Interviewer: How does a small helical binder cover the greasy side chains of a helical surface while also accommodating the charged groups among them? That is the problem at this site on a protein-serine/threonine phosphatase from Agaricomycetes.

The target is: MDKLLAPHTHEATAHHHLTENWPTWHTDQPSVDESLISGCASYRAFDRYLGGKDLFLLPRSRSELESVLRRYAYDAIHNAIASSRSTLQTGGYSRVCHLAEKSIRDVLNTGDNVDILLALHRPPPQSPGRDATNTTRSSIRSG

The starting minibinder, 65 residues long, is: SDEGLSPAERARRRYRERVRLARALYVHNLRDARENGSLTPELKEAITSFYKRMLREAKRKLLAQ

Designer: It uses two helices. Helix 1 lays L21 against target F46, L50 and L117, while helix 2 covers target L36, C40 and Y43. Binder R18 and K61 form salt bridges with target D47. All the structures and effects here are computed predictions, judged at the interface, and none is measured. Each variant is built on the best design so far, the incumbent, and compared with it.

Interviewer: What happens with F50H/R56I?

Designer: The pair is predicted to be neutral, so the starting design stays. On helix 2, binder F50 lies against target G39, C40 and Y43, whereas the smaller, more polar histidine keeps only C40. Binder position 56 has no stable contact either way. A phenyl ring at position 50 seems dispensable.

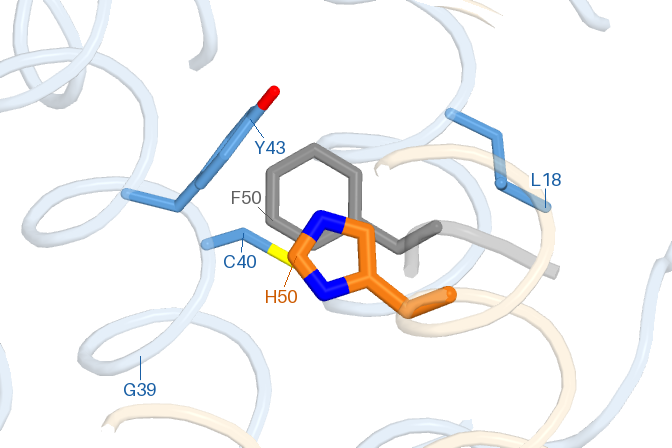
F50H near target G39, C40 and Y43, with the old side chain gray, the new one orange and target residues blue. Dashes in these pictures mark polar contacts in a single prediction; the description keeps to bonds found in a majority of the models.

Interviewer: And E3D/L5E/R31V?

Designer: It ranks about level and is not kept. Binder loop positions 3 and 5 have little or no contact with the target. Valine removes the salt bridge from binder R31 to target D106, while binder H28 moves its hydrogen bonding to that residue's backbone and to target T110. The bridge may matter little, or the rearrangement may compensate.

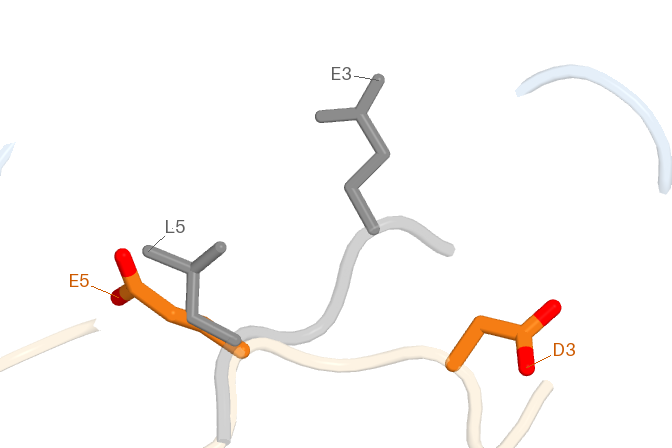
E3D and L5E, with the old binder laid onto the variant's pose and no target residue close enough to draw.

Interviewer: What about E3D/E9M/L21F?

Designer: It is predicted to bind better and becomes the incumbent. Binder F21 keeps leucine's contacts with target F46, L50 and L117 and also reaches V107 and N113. Binder L25 gains target F46, although R31 loses its bridge. Since binder D3 and M9 make no lasting contact, the larger ring filling a mostly hydrophobic hollow is the likeliest cause, though it is not isolated.

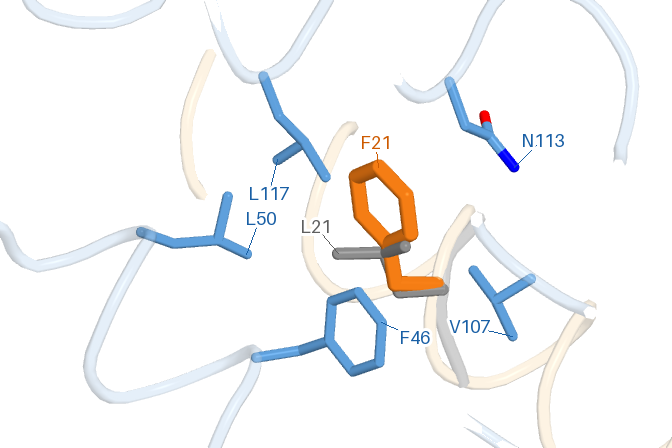
L21F among target F46, L50, V107, N113 and L117.

Interviewer: How does A24N/E35K/E45D fare?

Designer: It is predicted to be strongly deleterious and is dropped. In the incumbent, binder A24 sits against target V107, E35 grazes target K102, and E45 has no steady partner. The variant cannot be placed reliably, so its contacts are unknown. Asparagine may be too large or polar beside that valine, but the other mutations could contribute.

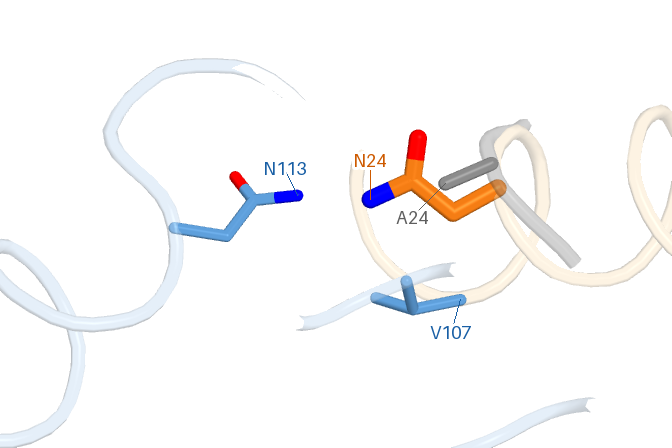
A24N beside target V107 and N113, with the variant laid onto the earlier design's pose.

Interviewer: What does N36S do alone?

Designer: It ranks far lower, so asparagine stays. Binder N36, on helix 1, only brushes target Q29, and the shorter serine has no stable partner. Binder A22 also loses touch with target Y43. These small changes do not explain so large a drop.

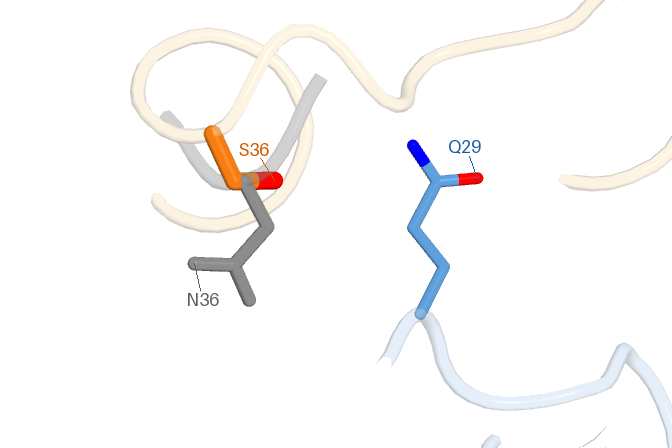
N36S near target Q29.

Interviewer: And A22R/D32N/K61A?

Designer: Predicted affinity is lower, and the incumbent stands. Binder R22 gains a salt bridge to target D47, but K61A removes the existing one from helix 2. D32N trades a bridge to target K102 for hydrogen bonds with K102 and S103. Binder R20 and A24 also come away from target I116 and V107. The new polar contacts apparently do not repay those losses.

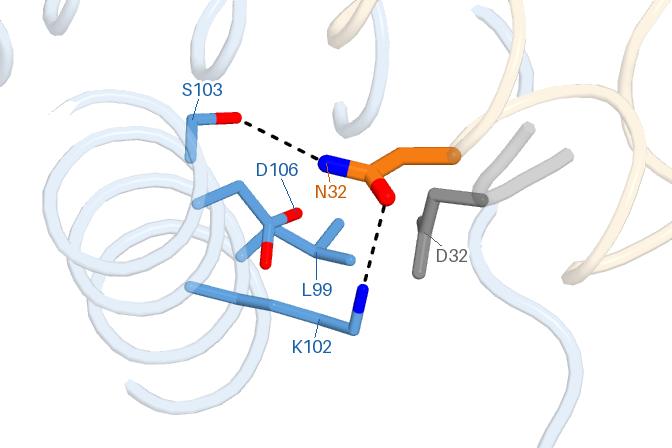
D32N with target L99, K102, S103 and D106.

Interviewer: What is the prediction for S1D/H28S?

Designer: It is predicted to weaken binding and is set aside. Binder H28 rests against target K102, S103 and D106, hydrogen bonding to S103 and D106. Serine retains a bond to D106 but none of the packing. Binder S1 only skims target P124, a contact aspartate loses, so the missing histidine ring is the more plausible cause.

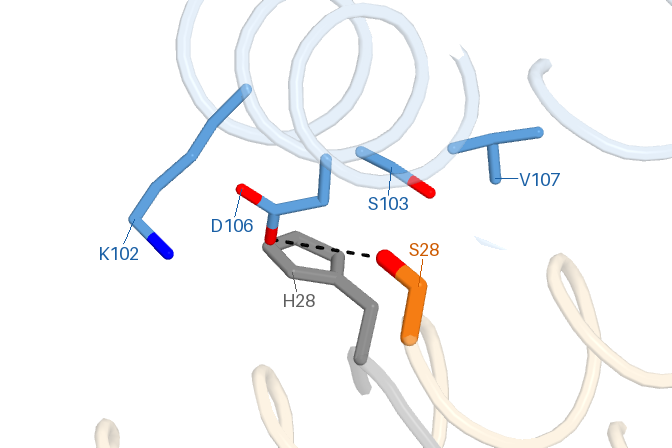
H28S with target K102, S103, D106 and V107.

Interviewer: What about A22Y/F50W?

Designer: The pair is predicted to be beneficial, and both are carried forward. Binder Y22 keeps alanine's contact with target Y43 and extends to D47, where its hydroxyl can donate a hydrogen bond. Binder W50 holds target C40 and Y43 but gives up G39. Binder R14 and D32 also gain packing against target L50 and K102. Tyrosine adds the clearer interaction, but this variant cannot divide the credit.

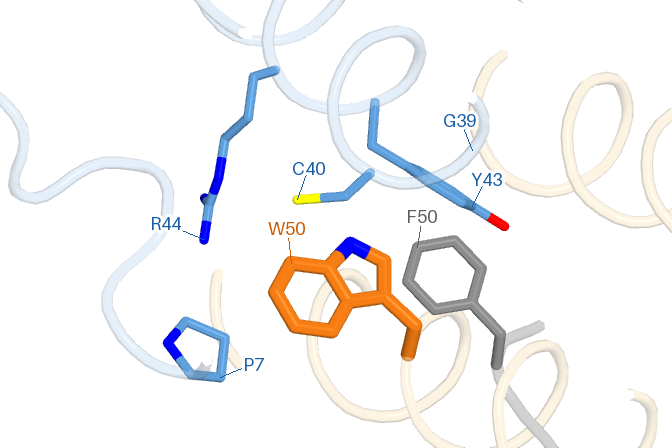
F50W with target P7, G39, C40, Y43 and R44.

Interviewer: How does L43V/A46R compare?

Designer: It is predicted to bind much worse and is discarded. On helix 2, binder L43 touches target S35 and L36, and binder A46 also meets L36. Neither replacement holds a contact, and the binder shifts, losing helix 1 interactions with target K102, S103 and V107. Shortening one side chain while making its neighbour long and charged probably spoils the fit around that leucine.

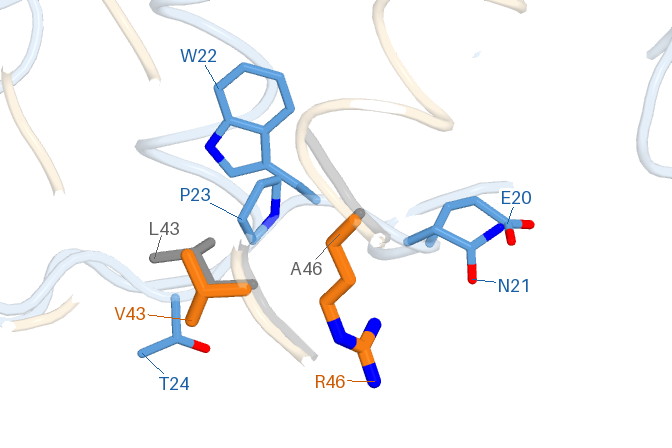
A46R and L43V near target E20, N21, W22, P23 and T24, with the old binder laid onto the variant's pose.

Interviewer: And R18L/K61R?

Designer: It ranks far lower and is not adopted. Binder R18 and K61 both pair with target D47 in the incumbent, and R18 also leans on target L50. No dependable pose emerges for the variant. K61R preserves the positive charge while R18L removes it, which points to position 18 without proving it.

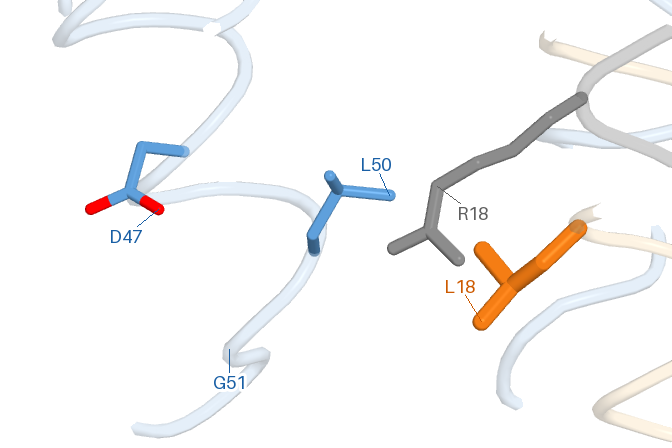
R18L with target D47, L50 and G51.

Interviewer: What comes of R18V/R20S/A46L?

Designer: Predicted affinity is far lower, so the incumbent remains. Besides R18, this removes binder R20, which bridges to target D112, hydrogen bonds to N113 and lies along I116. Neither valine nor serine can supply an arginine's charge or reach, and leucine might crowd target L36 where alanine fits. With no trustworthy pose, those explanations remain guesses.

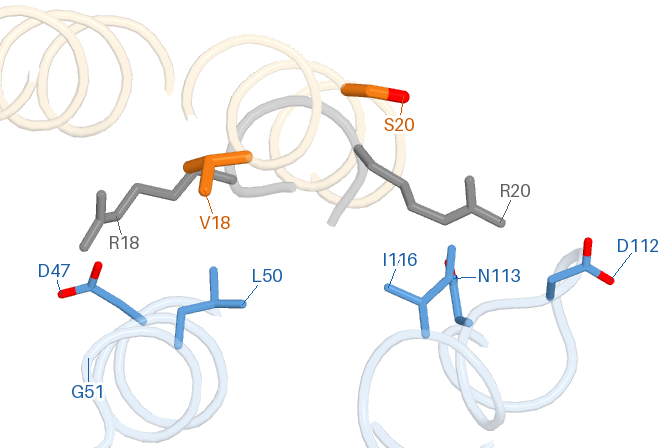
R20S and R18V with target D47, L50, D112, N113 and I116.

Interviewer: What about Y22A/A24N/E57D?

Designer: It is predicted to weaken binding greatly and is rejected. Y22A loses the contacts with target Y43 and D47. Binder N24 leaves target V107 and only grazes T110 and N113, while position 57 has no stable partner before or after. The binder shifts, with E17 and F21 losing target L120 and I116. A24N again accompanies a large drop, but losing tyrosine could also account for it.

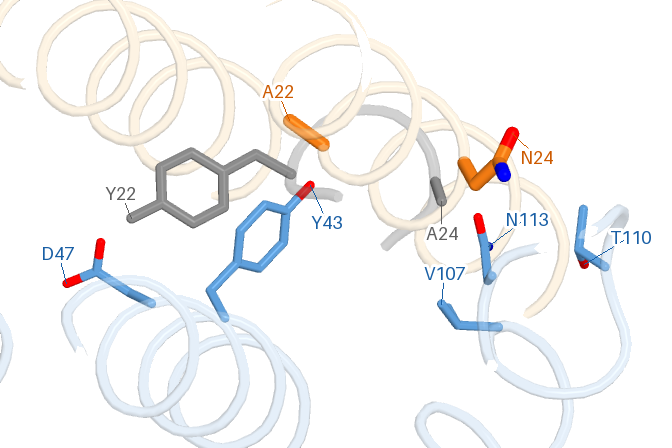
Y22A and A24N with target Y43, D47, V107, T110 and N113.

Interviewer: And L25S/N29H?

Designer: This pair is predicted to be highly deleterious, and neither is kept. Binder L25 nestles among target S42, Y43, F46 and V107, whereas serine reaches only Y43. N29H exchanges a hydrogen bond to target S103 for one to the S35 backbone, plus contact with G39, and the pose moves. A small polar residue probably leaves the hydrophobic centre underfilled, though histidine may share the blame.

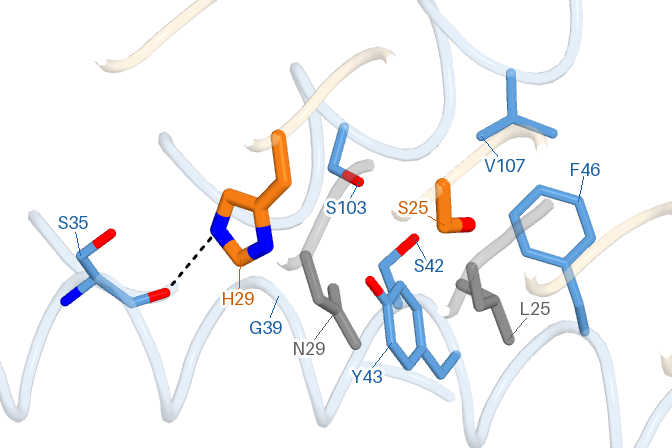
L25S and N29H with target S35, G39, S42, Y43, F46, S103 and V107.

Interviewer: What does E45D do by itself?

Designer: It is predicted to be neutral, and glutamate stays. Neither acid at this helix 2 position holds a target contact. That suggests the earlier drop with A24N/E35K/E45D comes from the other mutations, although the incumbent now differs.

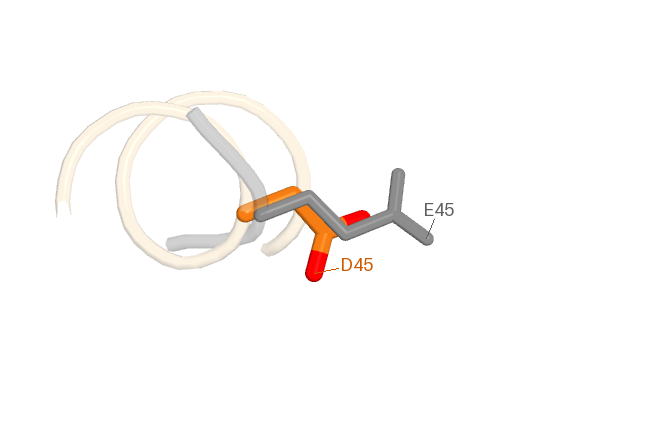
E45D, with no target residue close enough to draw.

Interviewer: How about Y22A/A46S/W50H?

Designer: It ranks far below the incumbent and goes no further. Binder A22 scarcely reaches target Y43 and cannot hydrogen bond to D47. Binder H50 keeps target C40 but loses Y43, while S46 still meets target L36. The pose shifts, bringing binder E57 near the like charge of target D47. Histidine at 50 is tolerated in F50H/R56I, so losing tyrosine, or the combination, is a better explanation than histidine alone.

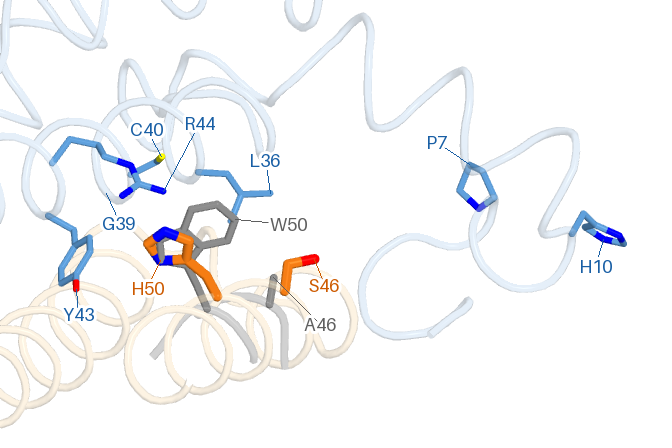
W50H and A46S with target L36, G39, C40, Y43 and R44.

Interviewer: And W50V?

Designer: It is predicted to strengthen binding and becomes the incumbent. Valine touches target C40 and Y43 just as tryptophan does, but the binder resettles, bringing L25 against target S103 and M54 against target R44. Here the credit belongs to one mutation. A compact nonpolar side chain may let the helices seat better while still covering the patch.

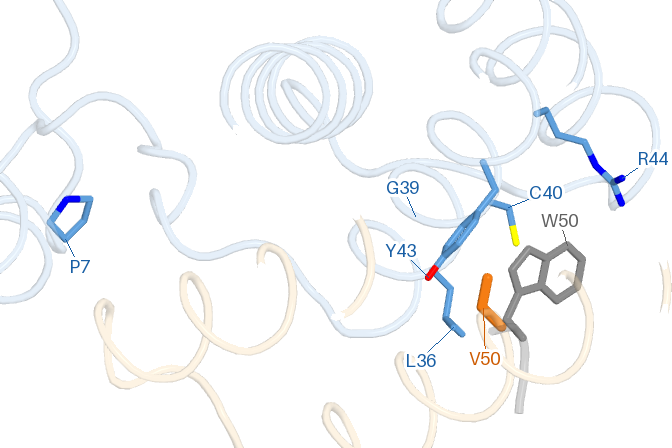
W50V with target L36, G39, C40, Y43 and R44.

Interviewer: What happens with E17P/L25P/D32N?

Designer: It is predicted to bind far worse and is not retained. Binder position 17 loses target L120, position 25 loses target S103, and N32 meets target L99 instead of bridging to K102. The pose shifts, and binder M54 and E57 lose target R44. Proline lacks the backbone hydrogen that helical bonding needs, so helix 1 may be strained even though P25 keeps most of leucine's neighbours.

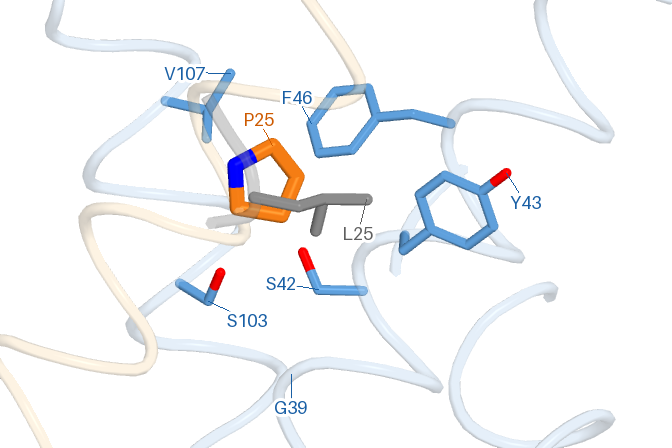
L25P with target S42, Y43, F46, S103 and V107, with the old binder laid onto the variant's pose.

Interviewer: Which design is best overall?

Designer: The one carrying E3D/E9M/L21F/A22Y/F50V. It ranks far higher than the start, and its interface is predicted with confidence.

Its sequence is: SDDGLSPAMRARRRYRERVRFYRALYVHNLRDARENGSLTPELKEAITSVYKRMLREAKRKLLAQ

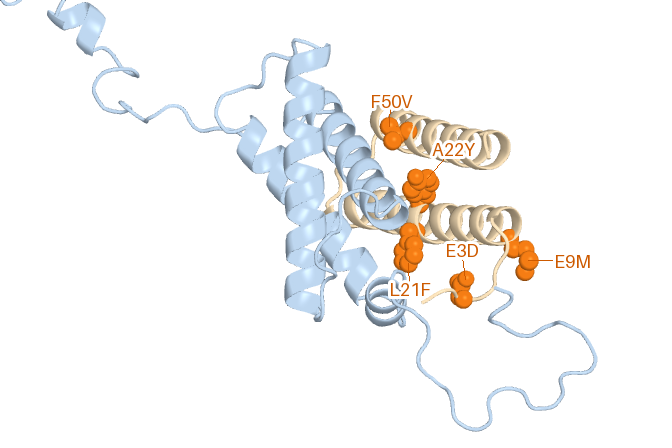
The final complex, with the target pale blue, the binder pale orange and side chains that differ from the start as orange spheres.

Interviewer: So what does this target want from a binder?

Designer: The predictions favor a nonpolar core on helix 1: an aromatic F21 against target F46, L50 and L117, a leucine at 25 among target Y43, F46 and V107, and a small alanine at 24. Binder Y22 suits the boundary, packing against target Y43 while hydrogen bonding to D47, and H28 offers a polar ring beside target D106. On helix 2 they favor compact nonpolar residues, with A46 against target L36 and valine over tryptophan at 50.

Around that core, they favor complementary charges: binder R18 and K61 for target D47, R20 for target D112, D32 for target K102, and E57 for target R44. Binder positions 3, 5, 31, 45 and 56 appear tolerant. The predictions argue against proline in helix 1, polar replacements at 24 and 25, shrinking 22 or 28, bulk at 46, and removing the charge at 18, though these lessons come from combined mutations. They also favor keeping binder N36, for reasons the contacts do not reveal.